Target, 6-carboxy-5,6,7,8-tetrahydropterin synthase from Clostridium: MFTYEVIKKVKFDAAHFIPEYKGKCRNIHGHTWFVEAGVKGNKLENGMLFDFTILKKELKSICDEFDHKFLNELEEFKELAPTAENIGRVIYEKIEDKLDKGLELSFIKVFENPDSWVTVTKD

Starting design, a 72-residue minibinder: QKEYTFDIDSFPSILKGARENVTDPAEIFKLIFDFFEERGFDLSDYDFYFDPDENTITIEATDEGLAELLAQ

The predicted pose of the binder on its target:
């Protein structure tokens, strides 16, 4: 039995700082974030796991909420520090609510740069 | 990766229409991101740091990002 995983990657540009880390790190940091979302399954319809444009559309719609923003002022981050871990959790929860039943969200991966990422899963 | 530090007032094109007395981080970063996108820069080549005490912006760039900045 083969298992398939569809992955879409989007980006947004946003600034943040981590409130509890106050010392020398008072500088507010703005950069590109990359986000990958994986959906997996083993049943194909007409040779496809699902319509891939759905995943891209929903992931992009969520990330557009953060784009060109100062994350610390957004409602999602009033009580959560905007770390890669928490950004990933927020994105996971938002996209999970938007996927059709029968699709399994496998992971959200948040990159602070090309070499550093956090993978968020839910079991 | 190269690093350049500027007073915020040294970027008149970035600060168009809001050059004076801009201290809100959300406004500052929106202006920065808009400026770089409008001119065709790849934002993934840059990291921006705003120091609210010094009122300065530091830009770190990849080799490609630096080359593009210097071509301007």
């Amino acid at each position: 039995m083969f298992t398939y995983e569809v992955i879409k990657k989007v980006k947004f540009d946003a600034a943040h700082f981590i409130p509890e880390y106050k010392g020398k790190c008072r500088n507010i940091h703005g950069h590109t974030w990359f986000v990958e979302a994986g959906v997996k399954g083993n049943k194909l319809e007409n040779g496809m796991l699902f319509d891939f444009t759905i995943l891209k559309k929903e992931l992009k719609s969520i990330c557009d909420e953060f784009d060109h923003k100062f994350l610390n002022e957004l409602e999602e981050f009033k009580e959560l520090a905007p770390t890669a871990e928490n950004i990933g959790r927020v994105i996971y929860e938002k996209i999970e609510d938007k996927l059709d039943k029968g699709l399994e969200l496998s992971f959200i991966k948040v990159f602070e740069n090309p070499d550093s990422w956090v993978t968020v899963t839910k079991d | 990766q190269k690093e350049y530090t500027f007073d915020i007032d040294s970027f008149p094109s970035i600060l168009k229409g809001a050059r004076e007395n801009v201290t809100d981080p959300a406004e500052i970063f929106k202006l920065i991101f808009d400026f770089f996108e409008e001119r065709g820069f790849d934002l993934s080549d840059y990291d921006f740091y705003f120091d609210p005490d010094e009122n300065t912006i530091t830009i770190e760039a990849t080799d490609e990002g630096l080359a593009e900045l210097l071509a301007q």

The site centers on a target strand running from Ile28 to Phe34, flanked by Asp13 to Ala15 and the loop residues His68 and Phe70. The binder pairs its second strand with the target's and lays its second helix alongside. All structures and binding changes here are computed, not measured, and come from a model's assessment of each variant's interface.

Step 1 is P25V+E37D+F48L. Binder Pro25 rests on target Ile28 and Phe70, Glu37 hydrogen-bonds to target His68, and Phe48 pairs its backbone with target Gly30. The combination is predicted to be very unfavorable for binding. No reliable complex emerges, so the starting design remains the current lead. Altering helix and strand together may disturb their fit.

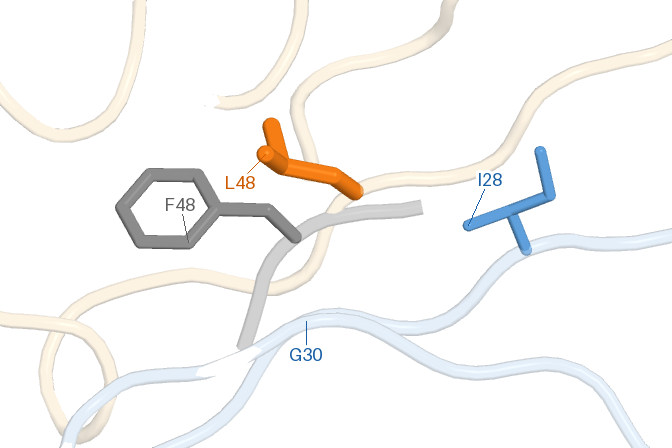
F48L near target Ile28 and Gly30, with the old side chain gray, the new one orange and target residues blue. Dashes in these pictures mark polar contacts in a single prediction; the text follows the consensus of the predictions, so the two can differ.

Step 2 is K16G+F50Y+D53E. Binder Lys16 has no lasting target contact, Phe50 pairs with the backbone of target Ile28, and Asp53 forms a salt bridge with target Arg26. Think of this as a neutral change for predicted binding, which is not carried forward. Tyr50 keeps the pairing and leans on Ile28, while Glu53 loses the salt bridge. That bridge may matter little, or the effects may cancel.

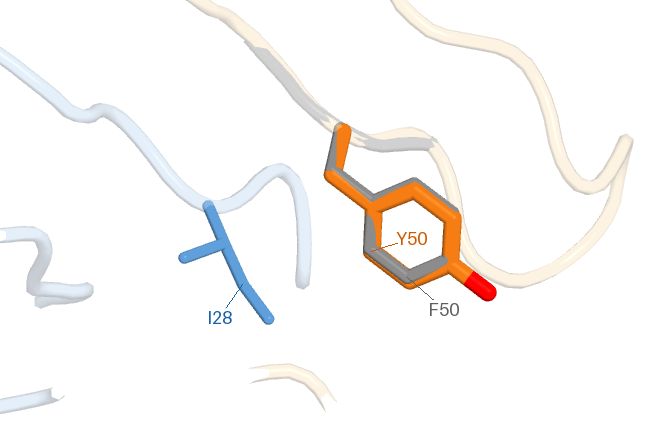
F50Y beside target Ile28.

Step 3 is P12L+F48P+Y49W. Binder Pro12 is off the interface, Phe48 pairs with target Gly30, and Tyr49 both touches and hydrogen-bonds to target His29. There is reason to expect stronger binding, and this becomes the current lead. Trp49 spreads over target Asn27 and His29, and Pro48 keeps the Gly30 bond, presumably through its carbonyl. Binder Phe33 gains target Ala15, Ser44 moves from target Thr32 to Pro114, and Asp47 loses its His29 bond. The broader tryptophan ring may help, though its effect is not isolated.

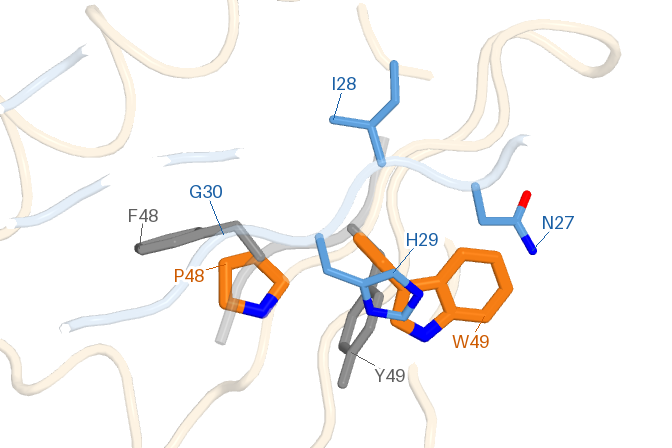
Y49W and F48P along target Asn27, Ile28, His29 and Gly30.

Step 4 is A26H+D34T+P52E. Binder Ala26 sits against target Phe70, Asp34 hydrogen-bonds to target His68, and Pro52 grazes target Asn27. Predicted affinity falls far below that of the current lead. The model cannot place this variant with confidence. Histidine may crowd Phe70, and threonine may not sustain the His68 bond.

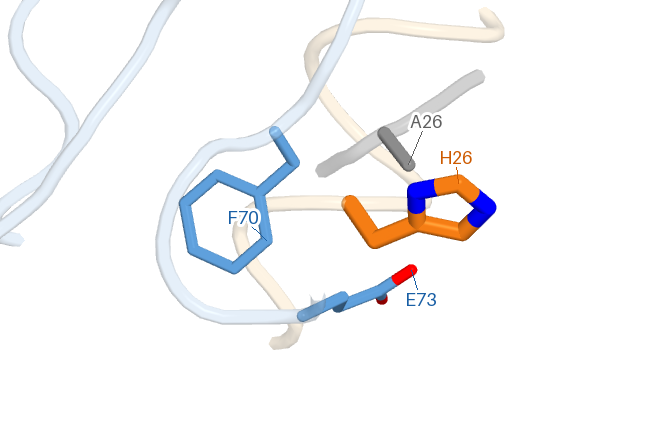
A26H near target Phe70 and Glu73.

Step 5 is L43I+F50Y+P52A. Binder Leu43 lies against target Asp13 and Thr32, Phe50 pairs with and touches target Ile28, and Pro52 brushes target Asn27. The set is predicted to be unfavorable for binding and is dropped. Ile43 contacts target His31 instead, binder Ser44 leaves target Pro114, and Ala52 gains a backbone bond to target Arg26. Tyr50 keeps the same contacts, so the shifted packing at 43 is a plausible cause.

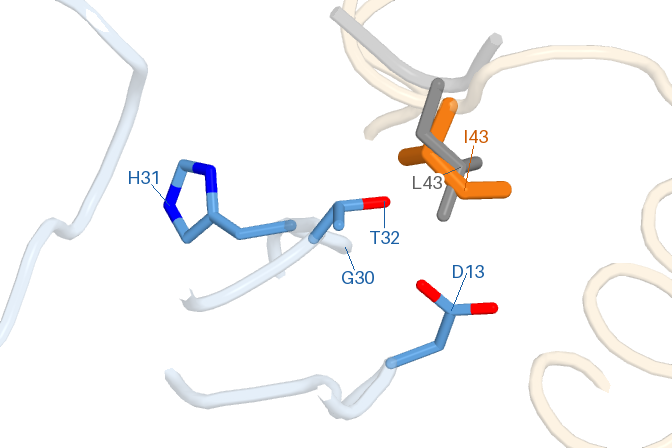
L43I among target Asp13, Gly30, His31 and Thr32.

Step 6 is A26G+F33L+L43M. Binder Ala26 touches target Phe70, Phe33 nestles among target Asp13, Ala14, Ala15, Gly30 and His68, and Leu43 meets target Asp13 and Thr32. Think of this as a major downgrade to predicted binding. No dependable arrangement is found. Leucine may underfill the space around position 33, and glycine tends to loosen a helix.

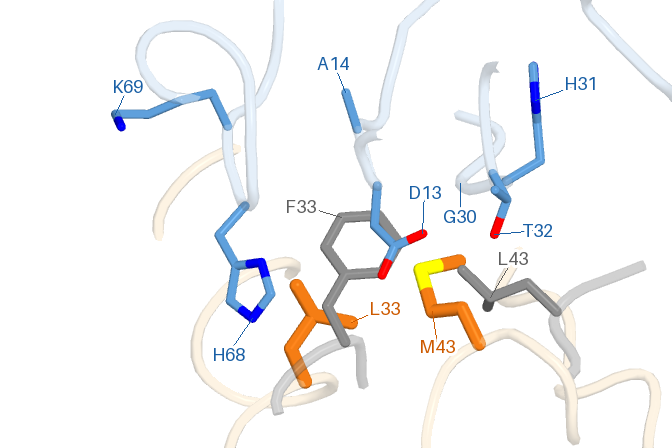
F33L and L43M near target Asp13, Ala14, Thr32 and His68.

Step 7 is P48T+F50W+D53Y. Binder Pro48 and Phe50 pair with target Gly30 and Ile28, while Asp53 has no stable partner in the current lead. Binding is expected to be much weaker. The binder's position becomes uncertain, perhaps because tryptophan is too bulky to let the strands meet.

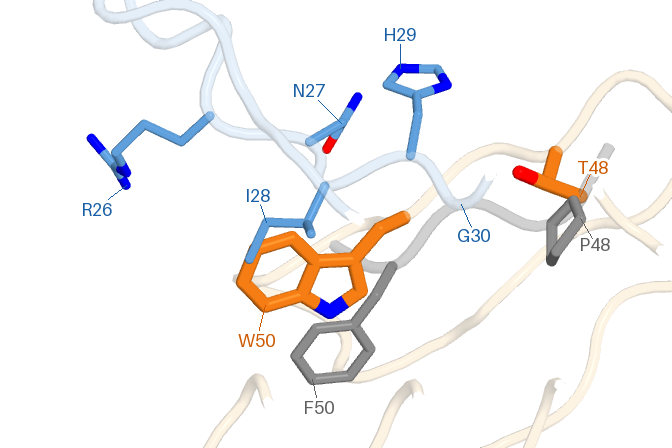
F50W and P48T, overlaid on the earlier pose, beside target Arg26 through Gly30.

Step 8 is D24T+W49Y+I59V. Binder Asp24 lies near the like-charged target Glu73, Trp49 covers target Asn27 and His29, and Ile59 is away from the target. Predicted affinity declines steeply from the current lead. No convincing complex forms, even with a possible charge repulsion removed. Tyr49 is compatible with the starting interface, so its return alone is an unconvincing explanation, and the contacts leave the cause open.

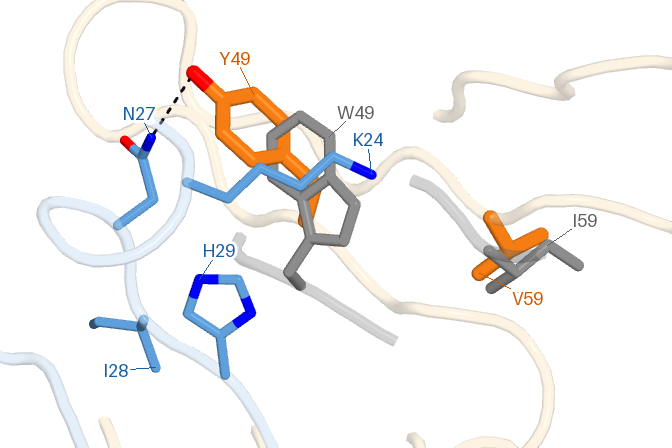
W49Y and I59V, with target Lys24, Asn27, Ile28 and His29.

Step 9 is A26V+F33Q+D53T. Binder Ala26 meets target Phe70, Phe33 fills the space between target Ala14, Gly30 and His68, and Asp53 is unengaged. These replacements are predicted to be strongly unfavorable for binding. The model settles on no clear placement. Polar glutamine probably substitutes poorly for a packed ring, and valine is a weaker helix former than alanine.

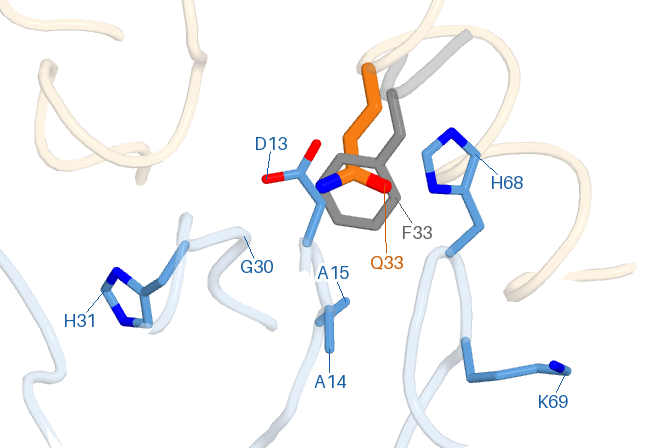
F33Q, overlaid on the earlier pose, near target Asp13, Ala14, Gly30 and His68.

Step 10 is F33L+E37R+S44A. Binder Phe33 occupies its patch beside target Ala14, Glu37 hydrogen-bonds to target His68, and Ser44 touches target Pro114. Think of this as a large downgrade to expected binding. The complex is too uncertain to interpret. Arginine might seem suited to the nearby target Asp13, but any benefit could be masked by losing the ring at 33.

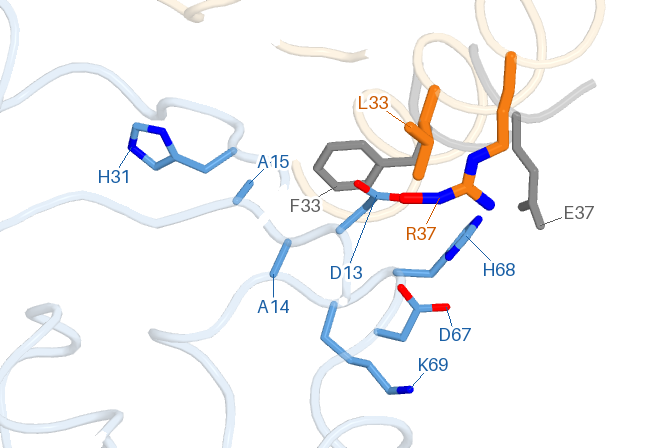
F33L and E37R near target Asp13, Ala14, Asp67 and His68.

Step 11 is S10R+E37D+P48F. Binder Ser10 is off the interface, Glu37 bonds to target His68, and Pro48 pairs with target Gly30. There is reason to expect stronger binding, and this becomes the current lead. The restored Phe48 adds packing against Gly30, and Asp37 both bonds to and rests on His68, despite approaching the like-charged target Asp13. Binder Leu43 and Ser44 regain hydrogen bonds involving the backbone at target Thr32, while contacts with target Ala15 (from Phe33), His29 (from Phe29) and Pro114 (from Ser44) fade. A more regular strand without proline may explain the gain. E37D also appears in step 1, which suggests that it is not solely responsible for that loss.

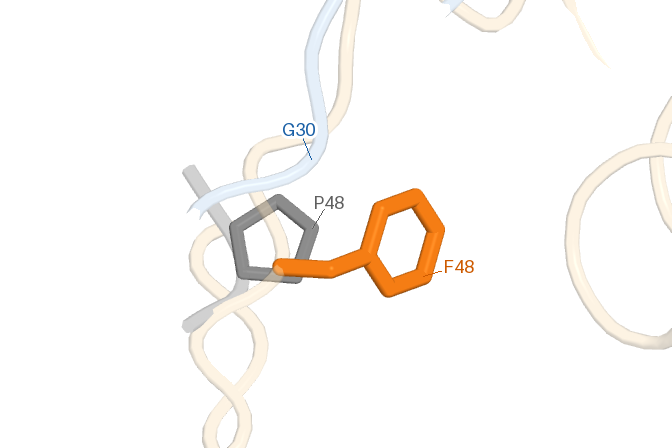
P48F beside target Gly30.

Step 12 is Q1G+F6M+F11A. None of these binder residues holds a steady contact with the target. Predicted affinity declines from the current lead. The new residues also stay off the interface, but binder Phe48 stops packing against target Gly30. The two lost rings may support the binder's fold, which would make the effect indirect.

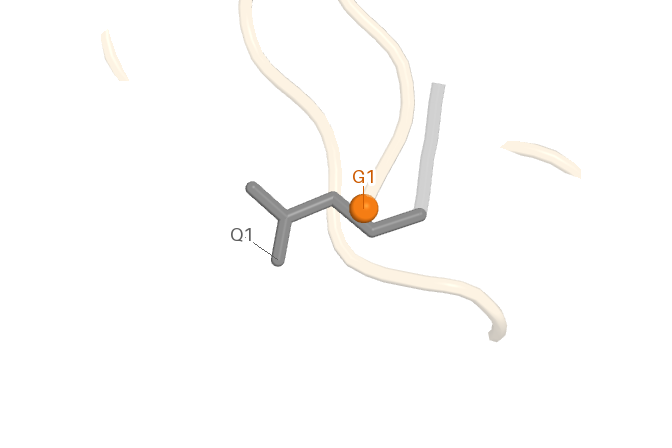
Q1G, with no target residue close enough to be drawn.

Step 13 is P25L+K30H+L43F. Binder Pro25 rests on target Ile28 and Phe70, Lys30 skims target His68, and Leu43 touches target Asp13 and bonds to Thr32. The trio is predicted to be highly unfavorable for binding. Phe43 reaches target Phe34 and Phe111 through Pro114, and binder His30 settles on His68. However, position 25 loses Ile28, and binder Ala26 loses Phe70, Phe29 loses target Gly30 and Asp37 loses its His68 bond. The larger side chains seem to gain contacts by displacing the helix.

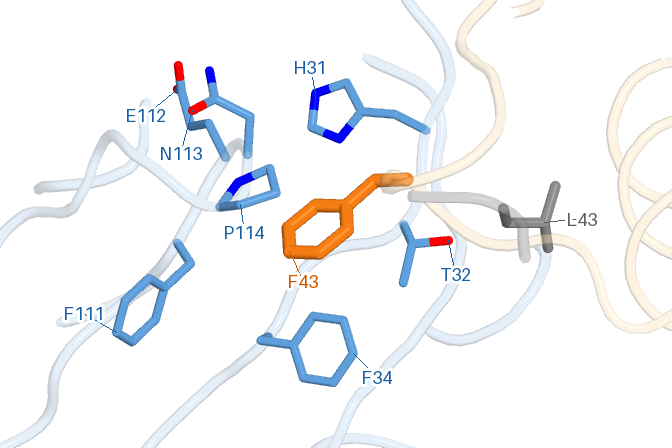
L43F, with the old binder overlaid on the new pose, near target Thr32, Phe34 and Phe111 through Pro114.

Step 14 is D34Y+S44Q+F48Y. Binder Asp34 bonds to target His68, Ser44 to target Thr32, and Phe48 lies against target Gly30. Think of this as a severe downgrade to predicted binding. No trustworthy complex results. Each replacement adds bulk at a close contact, so crowding is plausible.

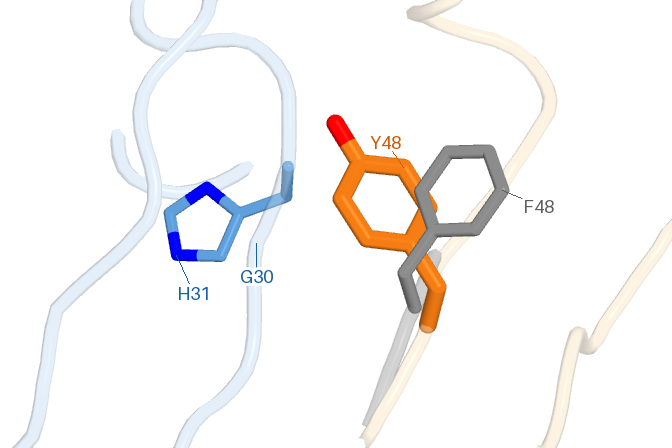
F48Y beside target Gly30 and His31.

Step 15 is A26Q+F29Y+F33W. Binder Ala26 touches target Phe70, Phe29 lies on target Ala15, Ile28 and Gly30, and Phe33 meets target Asp13, Ala14, Gly30 and His68. Binding is expected to be far weaker. The model finds no secure fit, suggesting that this helix face has little room for larger, more polar side chains.

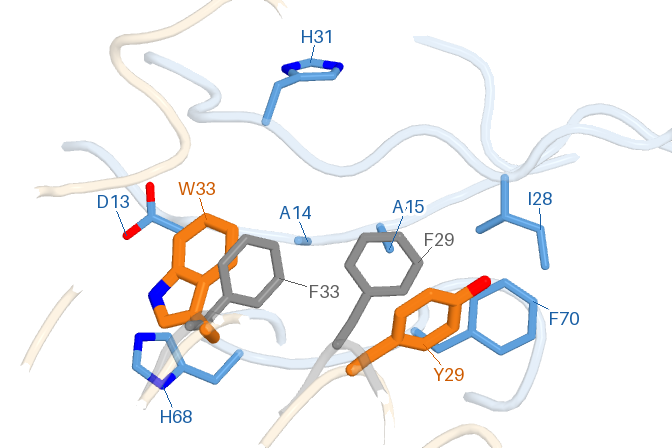
F33W and F29Y, overlaid on the earlier pose, near target Ala14, Ala15, Ile28, His68 and Phe70.

Step 16 is K30A+F33L+D47V. Binder Lys30 grazes target His68, Phe33 sits in its usual patch, and Asp47 hydrogen-bonds to target His29. Predicted affinity drops sharply from the current lead. Leu33 keeps target Asp13 and His68 but loses Ala14 and Gly30, and Val47 trades the His29 bond for contact with target His31. Binder Phe29 slides from target Ile28 toward Asp13 and Ala14, Pro25 leaves target Phe70, and Asp34 loses its His68 bond. The helix appears to shift into the space the ring vacates.

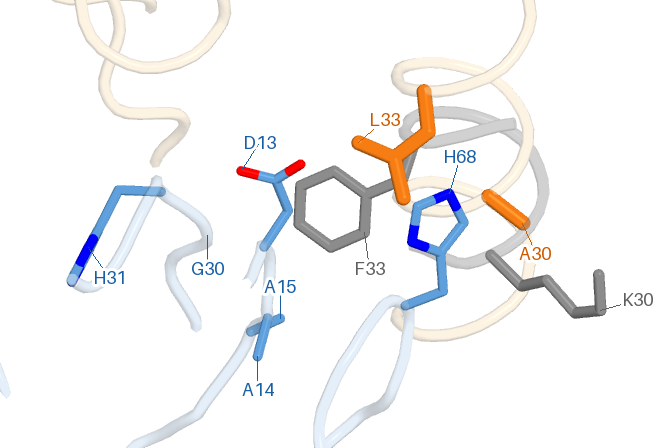
F33L and K30A near target Asp13, Ala14, Gly30 and His68.

The best design overall comes from step 11, carries S10R+P12L+E37D+Y49W relative to the start, and has a confidently predicted interface: QKEYTFDIDRFLSILKGARENVTDPAEIFKLIFDFFDERGFDLSDYDFWFDPDENTITIEATDEGLAELLAQ

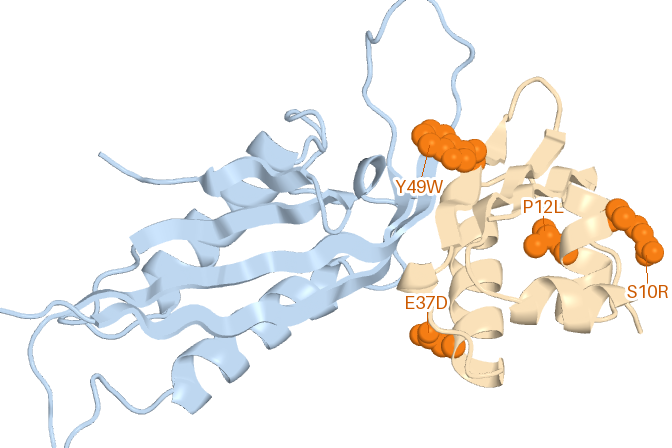
The final complex, with the target pale blue, the binder pale orange and side chains that differ from the start as orange spheres.

For this target, the predictions favor a binder strand paired with target Ile28 and Gly30 through Phe48 and Phe50, with a broad ring at 49 over target His29 and Asp47 bonding to that same histidine. On the helix, they favor phenylalanines at 29 and 33 against target Asp13 to Ala15 and Gly30, compact Pro25 and Ala26 against target Phe70, and acidic side chains at 34 and 37 bonding to target His68. Binder Leu43 and a small Ser44 hold the loop against target Thr32.

The predictions argue against resizing binder positions 26 or 33, adding bulk along the helix face or at 43 and 44, and stripping aromatic residues that may support the fold. Extra contacts are not enough when the helix shifts to make them. Because every step combines replacements, these single-position preferences remain inferences.